Fitting a nanobody to a bacterial stress responsive A/B barrel domain

A helix lying beside a strand poses a mixed chemical problem. At this site on a bacterial stress responsive A/B barrel domain, nonpolar side chains sit among arginines and glutamates, and a binder must cover the former without stranding the latter away from water or a partner.

The target sequence is: MIKHVVAFRMDKKLSADEKTDAMNKMKSLLEALPPKIDELEAAEVGINFNPTDAAFDVVLTTTHLSKEALGTYAGHPEHLEVLAYIRSVISERIVVDYEVS

The starting nanobody is: QVQLQESGGGLVQAGGSLRLSCAVSGISSKPEAVYWYRQAPGKQRELVAIIFSNGKTKYADSAKGRFTISRDNTKNTVYLQMDNLKPEDTAVYYCNAELKSKFYWGQGTQVTVSS

Modelled complex:
Amino acid sequence: MIKHVVAFRMDKKLSADEKTDAMNKMKSLLEALPPKIDELEAAEVGINFNPTDAAFDVVLTTTHLSKEALGTYAGHPEHLEVLAYIRSVISERIVVDYEVS
Amino acid sequence: QVQLQESGGGLVQAGGSLRLSCAVSGISSKPEAVYWYRQAPGKQRELVAIIFSNGKTKYADSAKGRFTISRDNTKNTVYLQMDNLKPEDTAVYYCNAELKSKFYWGQGTQVTVSS
Repeated sequence: MIKHVVAFRMDKKLSADEKTDAMNKMKSLLEALPPKIDELEAAEVGINFNPTDAAFDVVLTTTHLSKEALGTYAGHPEHLEVLAYIRSVISERIVVDYEVS
Repeated sequence: QVQLQESGGGLVQAGGSLRLSCAVSGISSKPEAVYWYRQAPGKQRELVAIIFSNGKTKYADSAKGRFTISRDNTKNTVYLQMDNLKPEDTAVYYCNAELKSKFYWGQGTQVTVSS
């Protein structure tokens, strides 16, 4: 069992309203993926409520059965379409991939 | 400062080819990934191709079999070879580099494919 955790920082050029709309759209698009992608068991998106200097704005946690399934998800057409939108509204991402035994 | 400069766009007839270049400057290390995106008028920006620092590549379905992403590390330049171009490939093409967890965009190059 693999967890793929990604934190995003929103693009500073976005207005407050644009930032809110983008974070909600990211959540909607990402959480709609599991029924479309066999290799994606679960997807959860959290929007940060506590803005500090160290804080990121959005976190994604995905669940996969194997490292191979994570790789297939990463290249899946449905995921790539959502990713293209996300990259247009973020300035930074960080990633942790870990095994759950 | 990290800067990306696209070139190689222009007008081409359907069935033709173009090679786009993305020159990356102001870097102290090789980008983790370099991306090609495109945006047609009235449409959202869409991913075309990715090349990772290890040389692995990925393609959007619309690009598979027609487009090839490659890198010349000696010139810090990434290329997009576009073959068998179609009118629906008409767009502004952007390169994007991922370096130290941050994204950098070029200003774009126009590609126009006439029927």

All structures here are computed models, and every binding outcome is a prediction drawn from them. Residues are numbered sequentially along each chain, not by an antibody scheme. Each mutant is built on the running best and compared with it.

The first mutant is K102R, in the nanobody's CDR3. The starting design has no reliable placement on the target, so K102 has no known contacts. The mutant is predicted to bind worse. It too lacks a settled pose, leaving the result unexplained.

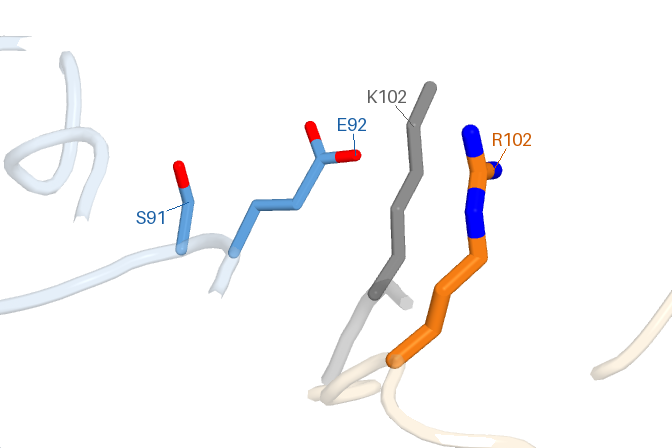
K102R near target S91 and E92, with the old side chain gray, the new one orange and target residues blue. These views use one predicted model apiece and draw its polar contacts as dashes; the description keeps to bonds found in a majority of the models.

S101D puts a negative charge next door, where the serine likewise has no assignable partner. Predicted binding is reduced, and the model remains too uncertain to say why.

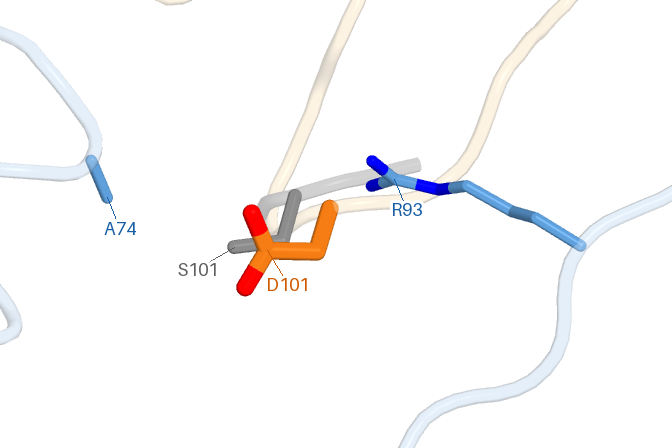
S101D near target A74 and R93, with the old binder laid onto the new pose.

F103Q exchanges a CDR3 aromatic ring, its contacts also unknown, for a polar amide. This is expected to reduce affinity. Again no dependable complex emerges.

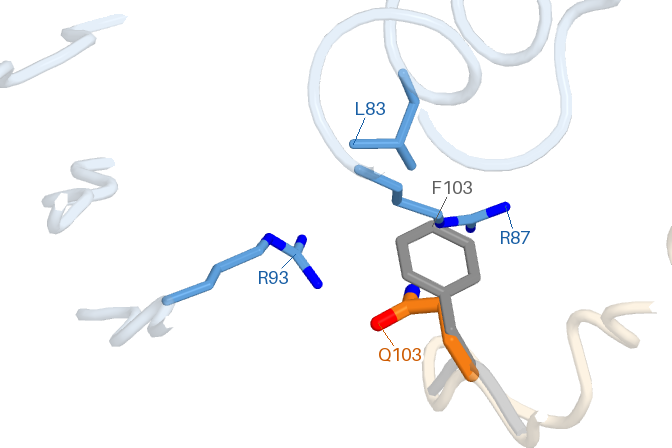
F103Q near target L83, R87 and R93, with the old binder laid onto the new pose.

E98Q+K100R+S101G alters three CDR3 residues of undefined contacts, removing an acid and loosening the backbone. The mutant is predicted to bind worse and still has no clear pose, so the starting design stays the running best.

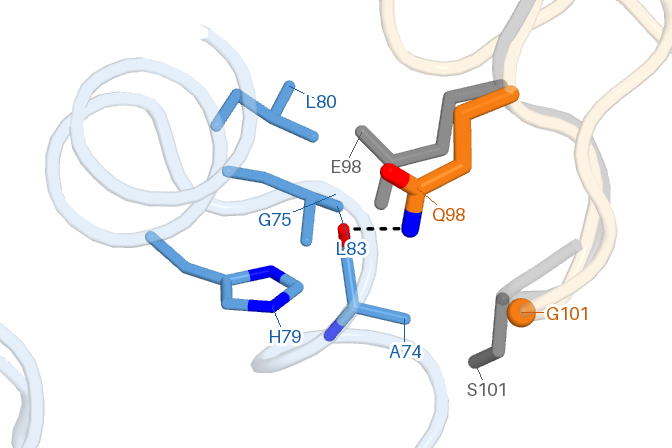
E98Q and S101G near target H79, L80 and L83, with the old binder laid onto the new pose.

F103I replaces the same unplaced phenylalanine with a branched aliphatic residue. Predicted binding is greatly improved, and this becomes the running best. A defined complex appears, with I103 against target I90 and S91 and its backbone hydrogen-bonded to that of S91. Since glutamine did not help, the position probably needs a compact nonpolar group that lets CDR3 lie along the target's strand.

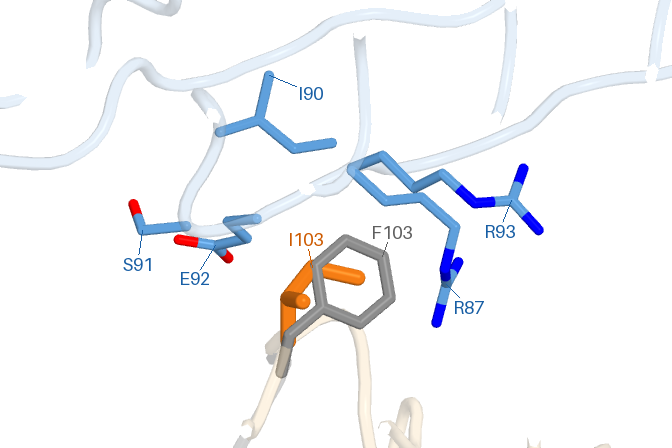
F103I beside target R87, I90 and S91.

N96L removes a CDR3 amide that hydrogen-bonds to target R87. The mutant is predicted to bind much worse. The pose is no longer reliable, plausibly because leucine, though similar in size, offers the arginine no hydrogen bond acceptor.

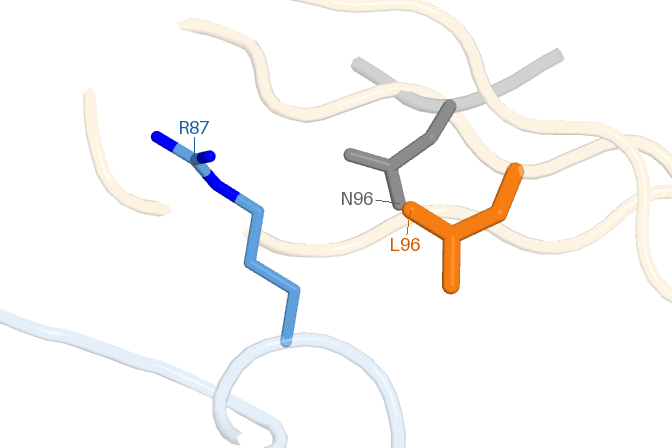
N96L beside target R87.

A33S+S101G+K102R spans CDR1 and CDR3. Nanobody A33 has no consistent contact, S101 and K102 both rest against target E92, and S101 pairs backbones with target R93. The combination is expected to enhance affinity and is carried forward. S33 now hydrogen-bonds to target R87, G101 keeps the backbone pairing, and R102 forms a salt bridge with target E92. In the framework, Y37 shifts its packing from target A84 to S88 and hydrogen-bonds to the A84 backbone, while L47 settles against A84.

The added polar pairings may explain the gain, but no single replacement can be credited. K102R and S101G both appeared in unfavorable mutants before there was a defined pose, so their value may depend on context.

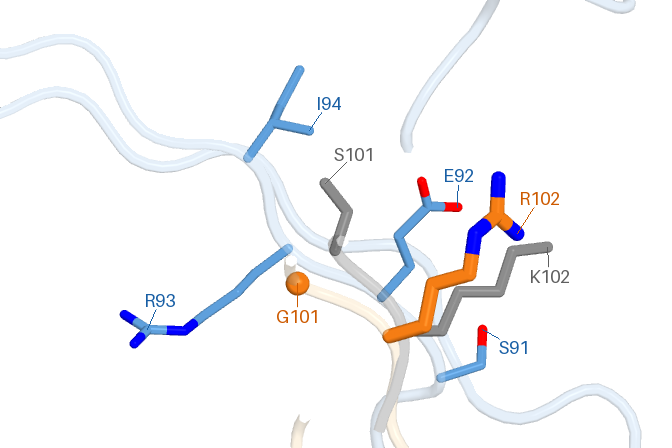
S101G and K102R along target S91, E92 and R93.

S33R swaps the serine bonded to target R87 for a long cation. Predicted binding is sharply reduced. The bonding to R87 disappears, and the new arginine lies close to target R93, suggesting charge repulsion. Nanobody I103 also loses contact with R87, and Y37 slips from target S88 back to A84.

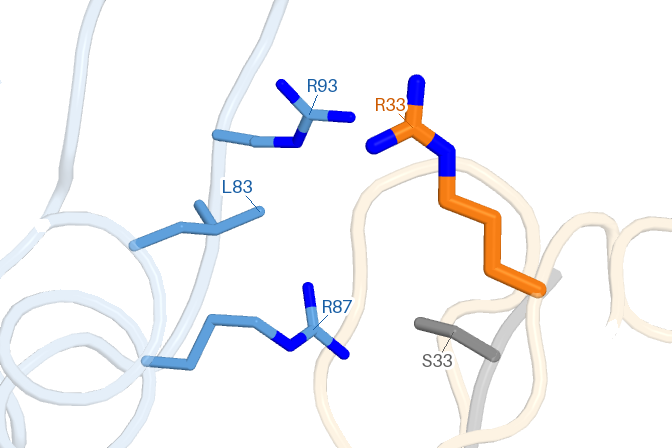
S33R near target L83, R87 and R93.

N96K+E98Q+R102P changes three polar contact residues: N96 hydrogen-bonds to target R87, E98 forms salt bridges with target R87 and R93, and R102 pairs with target E92. The mutant is predicted to bind far worse and cannot be placed reliably. A lysine facing arginine, a neutralized acid and a proline constraining the backbone could each contribute.

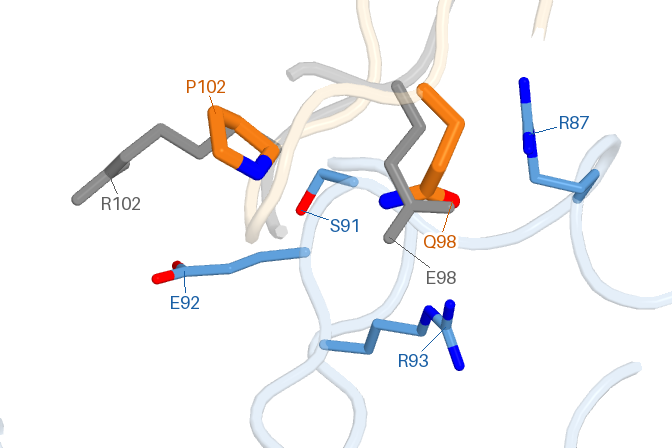
E98Q and R102P near target R87, E92 and R93, with the mutant laid onto the earlier design's pose.

K58Y moves to CDR2, where the lysine lies against target L80. This mutant is predicted to bind better and becomes the running best. The tyrosine covers target P77, L80 and E81 and hydrogen-bonds to E81. Its ring likely suits the nonpolar helix surface, while its hydroxyl can serve the neighboring acid.

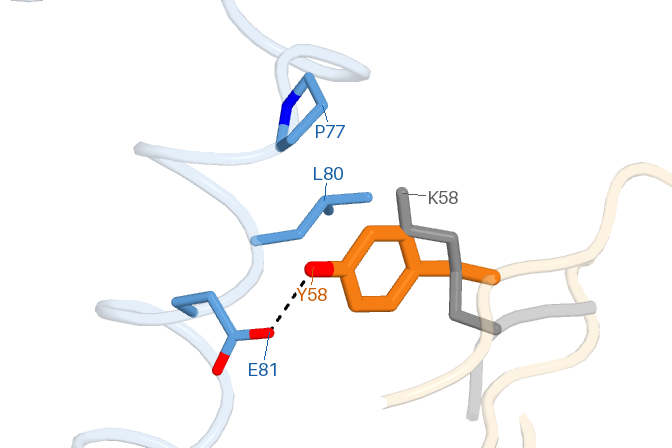
K58Y beside target P77, L80 and E81.

S33Q+Y35S+F52V lengthens the serine bonded to target R87 and shrinks two aromatics: Y35, which contacts target A84 and R87, and F52, which contacts target L80. A large reduction in affinity is expected. Q33 still bonds to R87, but S35 and V52 make no lasting contact, and nanobody Y58 loses its hold on target E81. Lost packing against the helix is the likeliest cause, though the replacements cannot be separated.

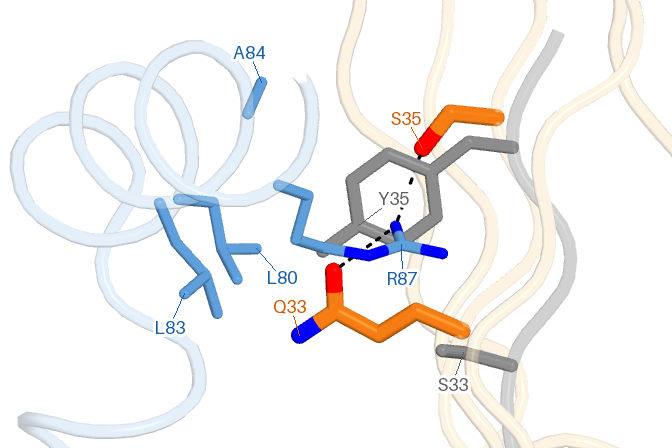
S33Q and Y35S near target L80, A84 and R87.

Y35Q+N96D+E98Q rearranges the nanobody residues around target R87. Y35 rests on it and on target A84, N96 hydrogen-bonds to it, and E98 bridges it and target R93. Predicted binding is greatly reduced, and no trustworthy pose remains. Net charge is unchanged, so the placement of the acid may matter, as may the loss of nonpolar surface at position 35.

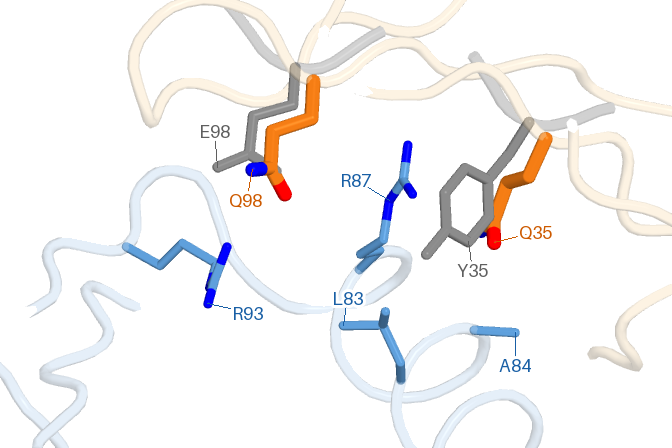
Y35Q and E98Q near target A84, R87 and R93.

Y35L+L99I replaces the tyrosine lying on target A84 and R87, along with a CDR3 leucine that has no regular contact. The pair is predicted to bind better and is kept. L35 packs against target R87, while I99 still has no steady partner. Leucine may fit the arginine's hydrocarbon stem well, something the serine and glutamine tried here would do poorly. An indirect effect of I99 cannot be excluded.

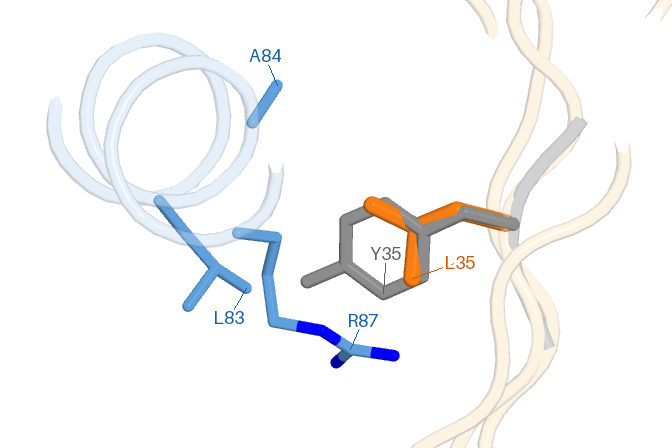
Y35L beside target L83, A84 and R87.

F52Y adds a hydroxyl to the CDR2 ring that sits on target L80. This is expected to reduce affinity substantially. Y52 only grazes target L80 and L83. Nanobody Y58 loses its contact with target P77 and its hydrogen bond to E81, and Y37 leaves target S88. The hydroxyl may be too bulky or polar for this spot, displacing the binder along the helix.

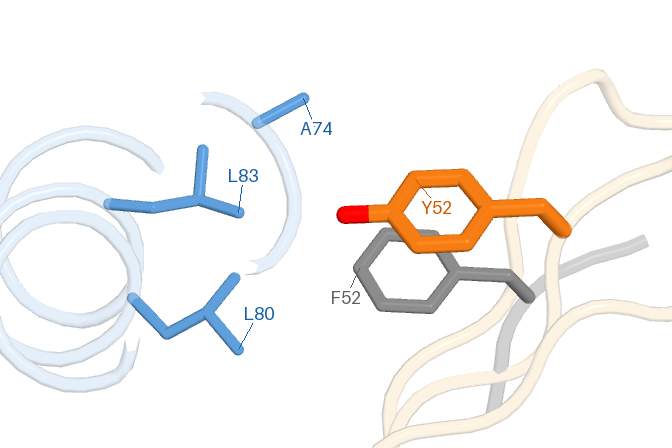
F52Y near target A74, L80 and L83.

I50P alters a CDR2 residue that only brushes target L80 and L83. The mutant is predicted to bind much worse. P50 makes no consistent contact, and nanobody Y58 disengages from target E81. So little direct contact is lost that the cause is probably structural, with proline distorting the strand that supports CDR2.

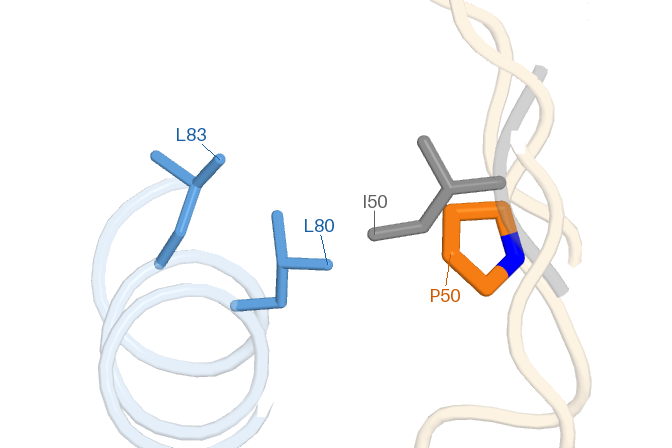
I50P near target L80 and L83.

E98Y+R102N replaces the glutamate bridging target R87 and R93 and the arginine now simply resting on target E92. Predicted binding is reduced. Y98 lies against both target arginines and hydrogen-bonds to the R93 backbone, while N102 scarcely reaches target S91 and E92. The new contacts apparently do not make up for the lost salt bridges and the looser fit at E92.

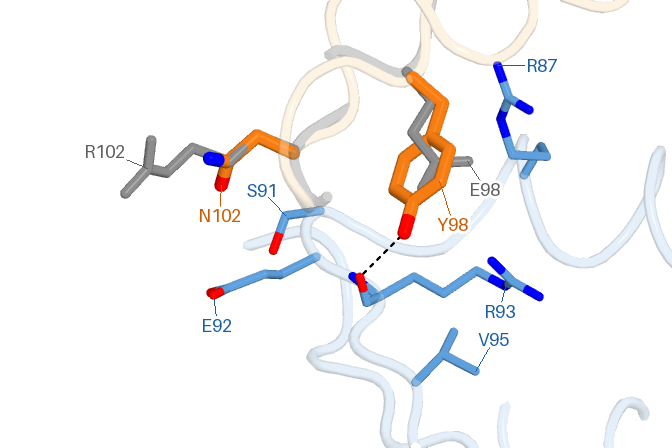
E98Y and R102N near target R87, E92 and R93.

The best design overall carries A33S+Y35L+K58Y+L99I+S101G+K102R+F103I. It has a confidently modeled interface and is predicted to bind far better than the start.

Its sequence is: QVQLQESGGGLVQAGGSLRLSCAVSGISSKPESVLWYRQAPGKQRELVAIIFSNGKTYYADSAKGRFTISRDNTKNTVYLQMDNLKPEDTAVYYCNAEIKGRIYWGQGTQVTVSS

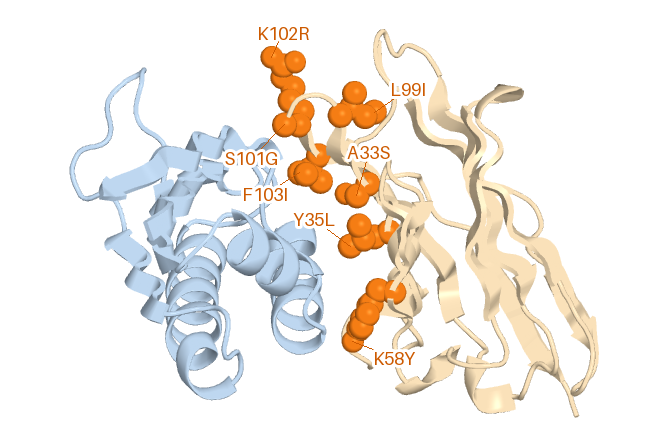
The whole final complex, with the target pale blue, the binder pale orange and side chains that differ from the start as orange spheres.

The predictions favor a binder organized around target R87. That arginine is met by small polar side chains at nanobody positions 33 and 96, aliphatic packing from L35, and an acid at 98 that also reaches target R93. Along the target's strand, the models favor backbone pairing through nanobody G101 and I103, with the isoleucine against target I90 and R102 against target E92. On the helix they favor phenylalanine at 52 over target L80 and tyrosine at 58 over target P77, L80 and E81, while framework Y37, L47 and W105 cover target A84 and S88.

The predictions disfavor positive charge near the target's arginines, leucine at 96, a hydroxyl on the ring at 52 and proline at 50. Every mutant that gives up the acid at 98 or makes position 35 small or an amide is also predicted to bind worse, although those replacements always come with others.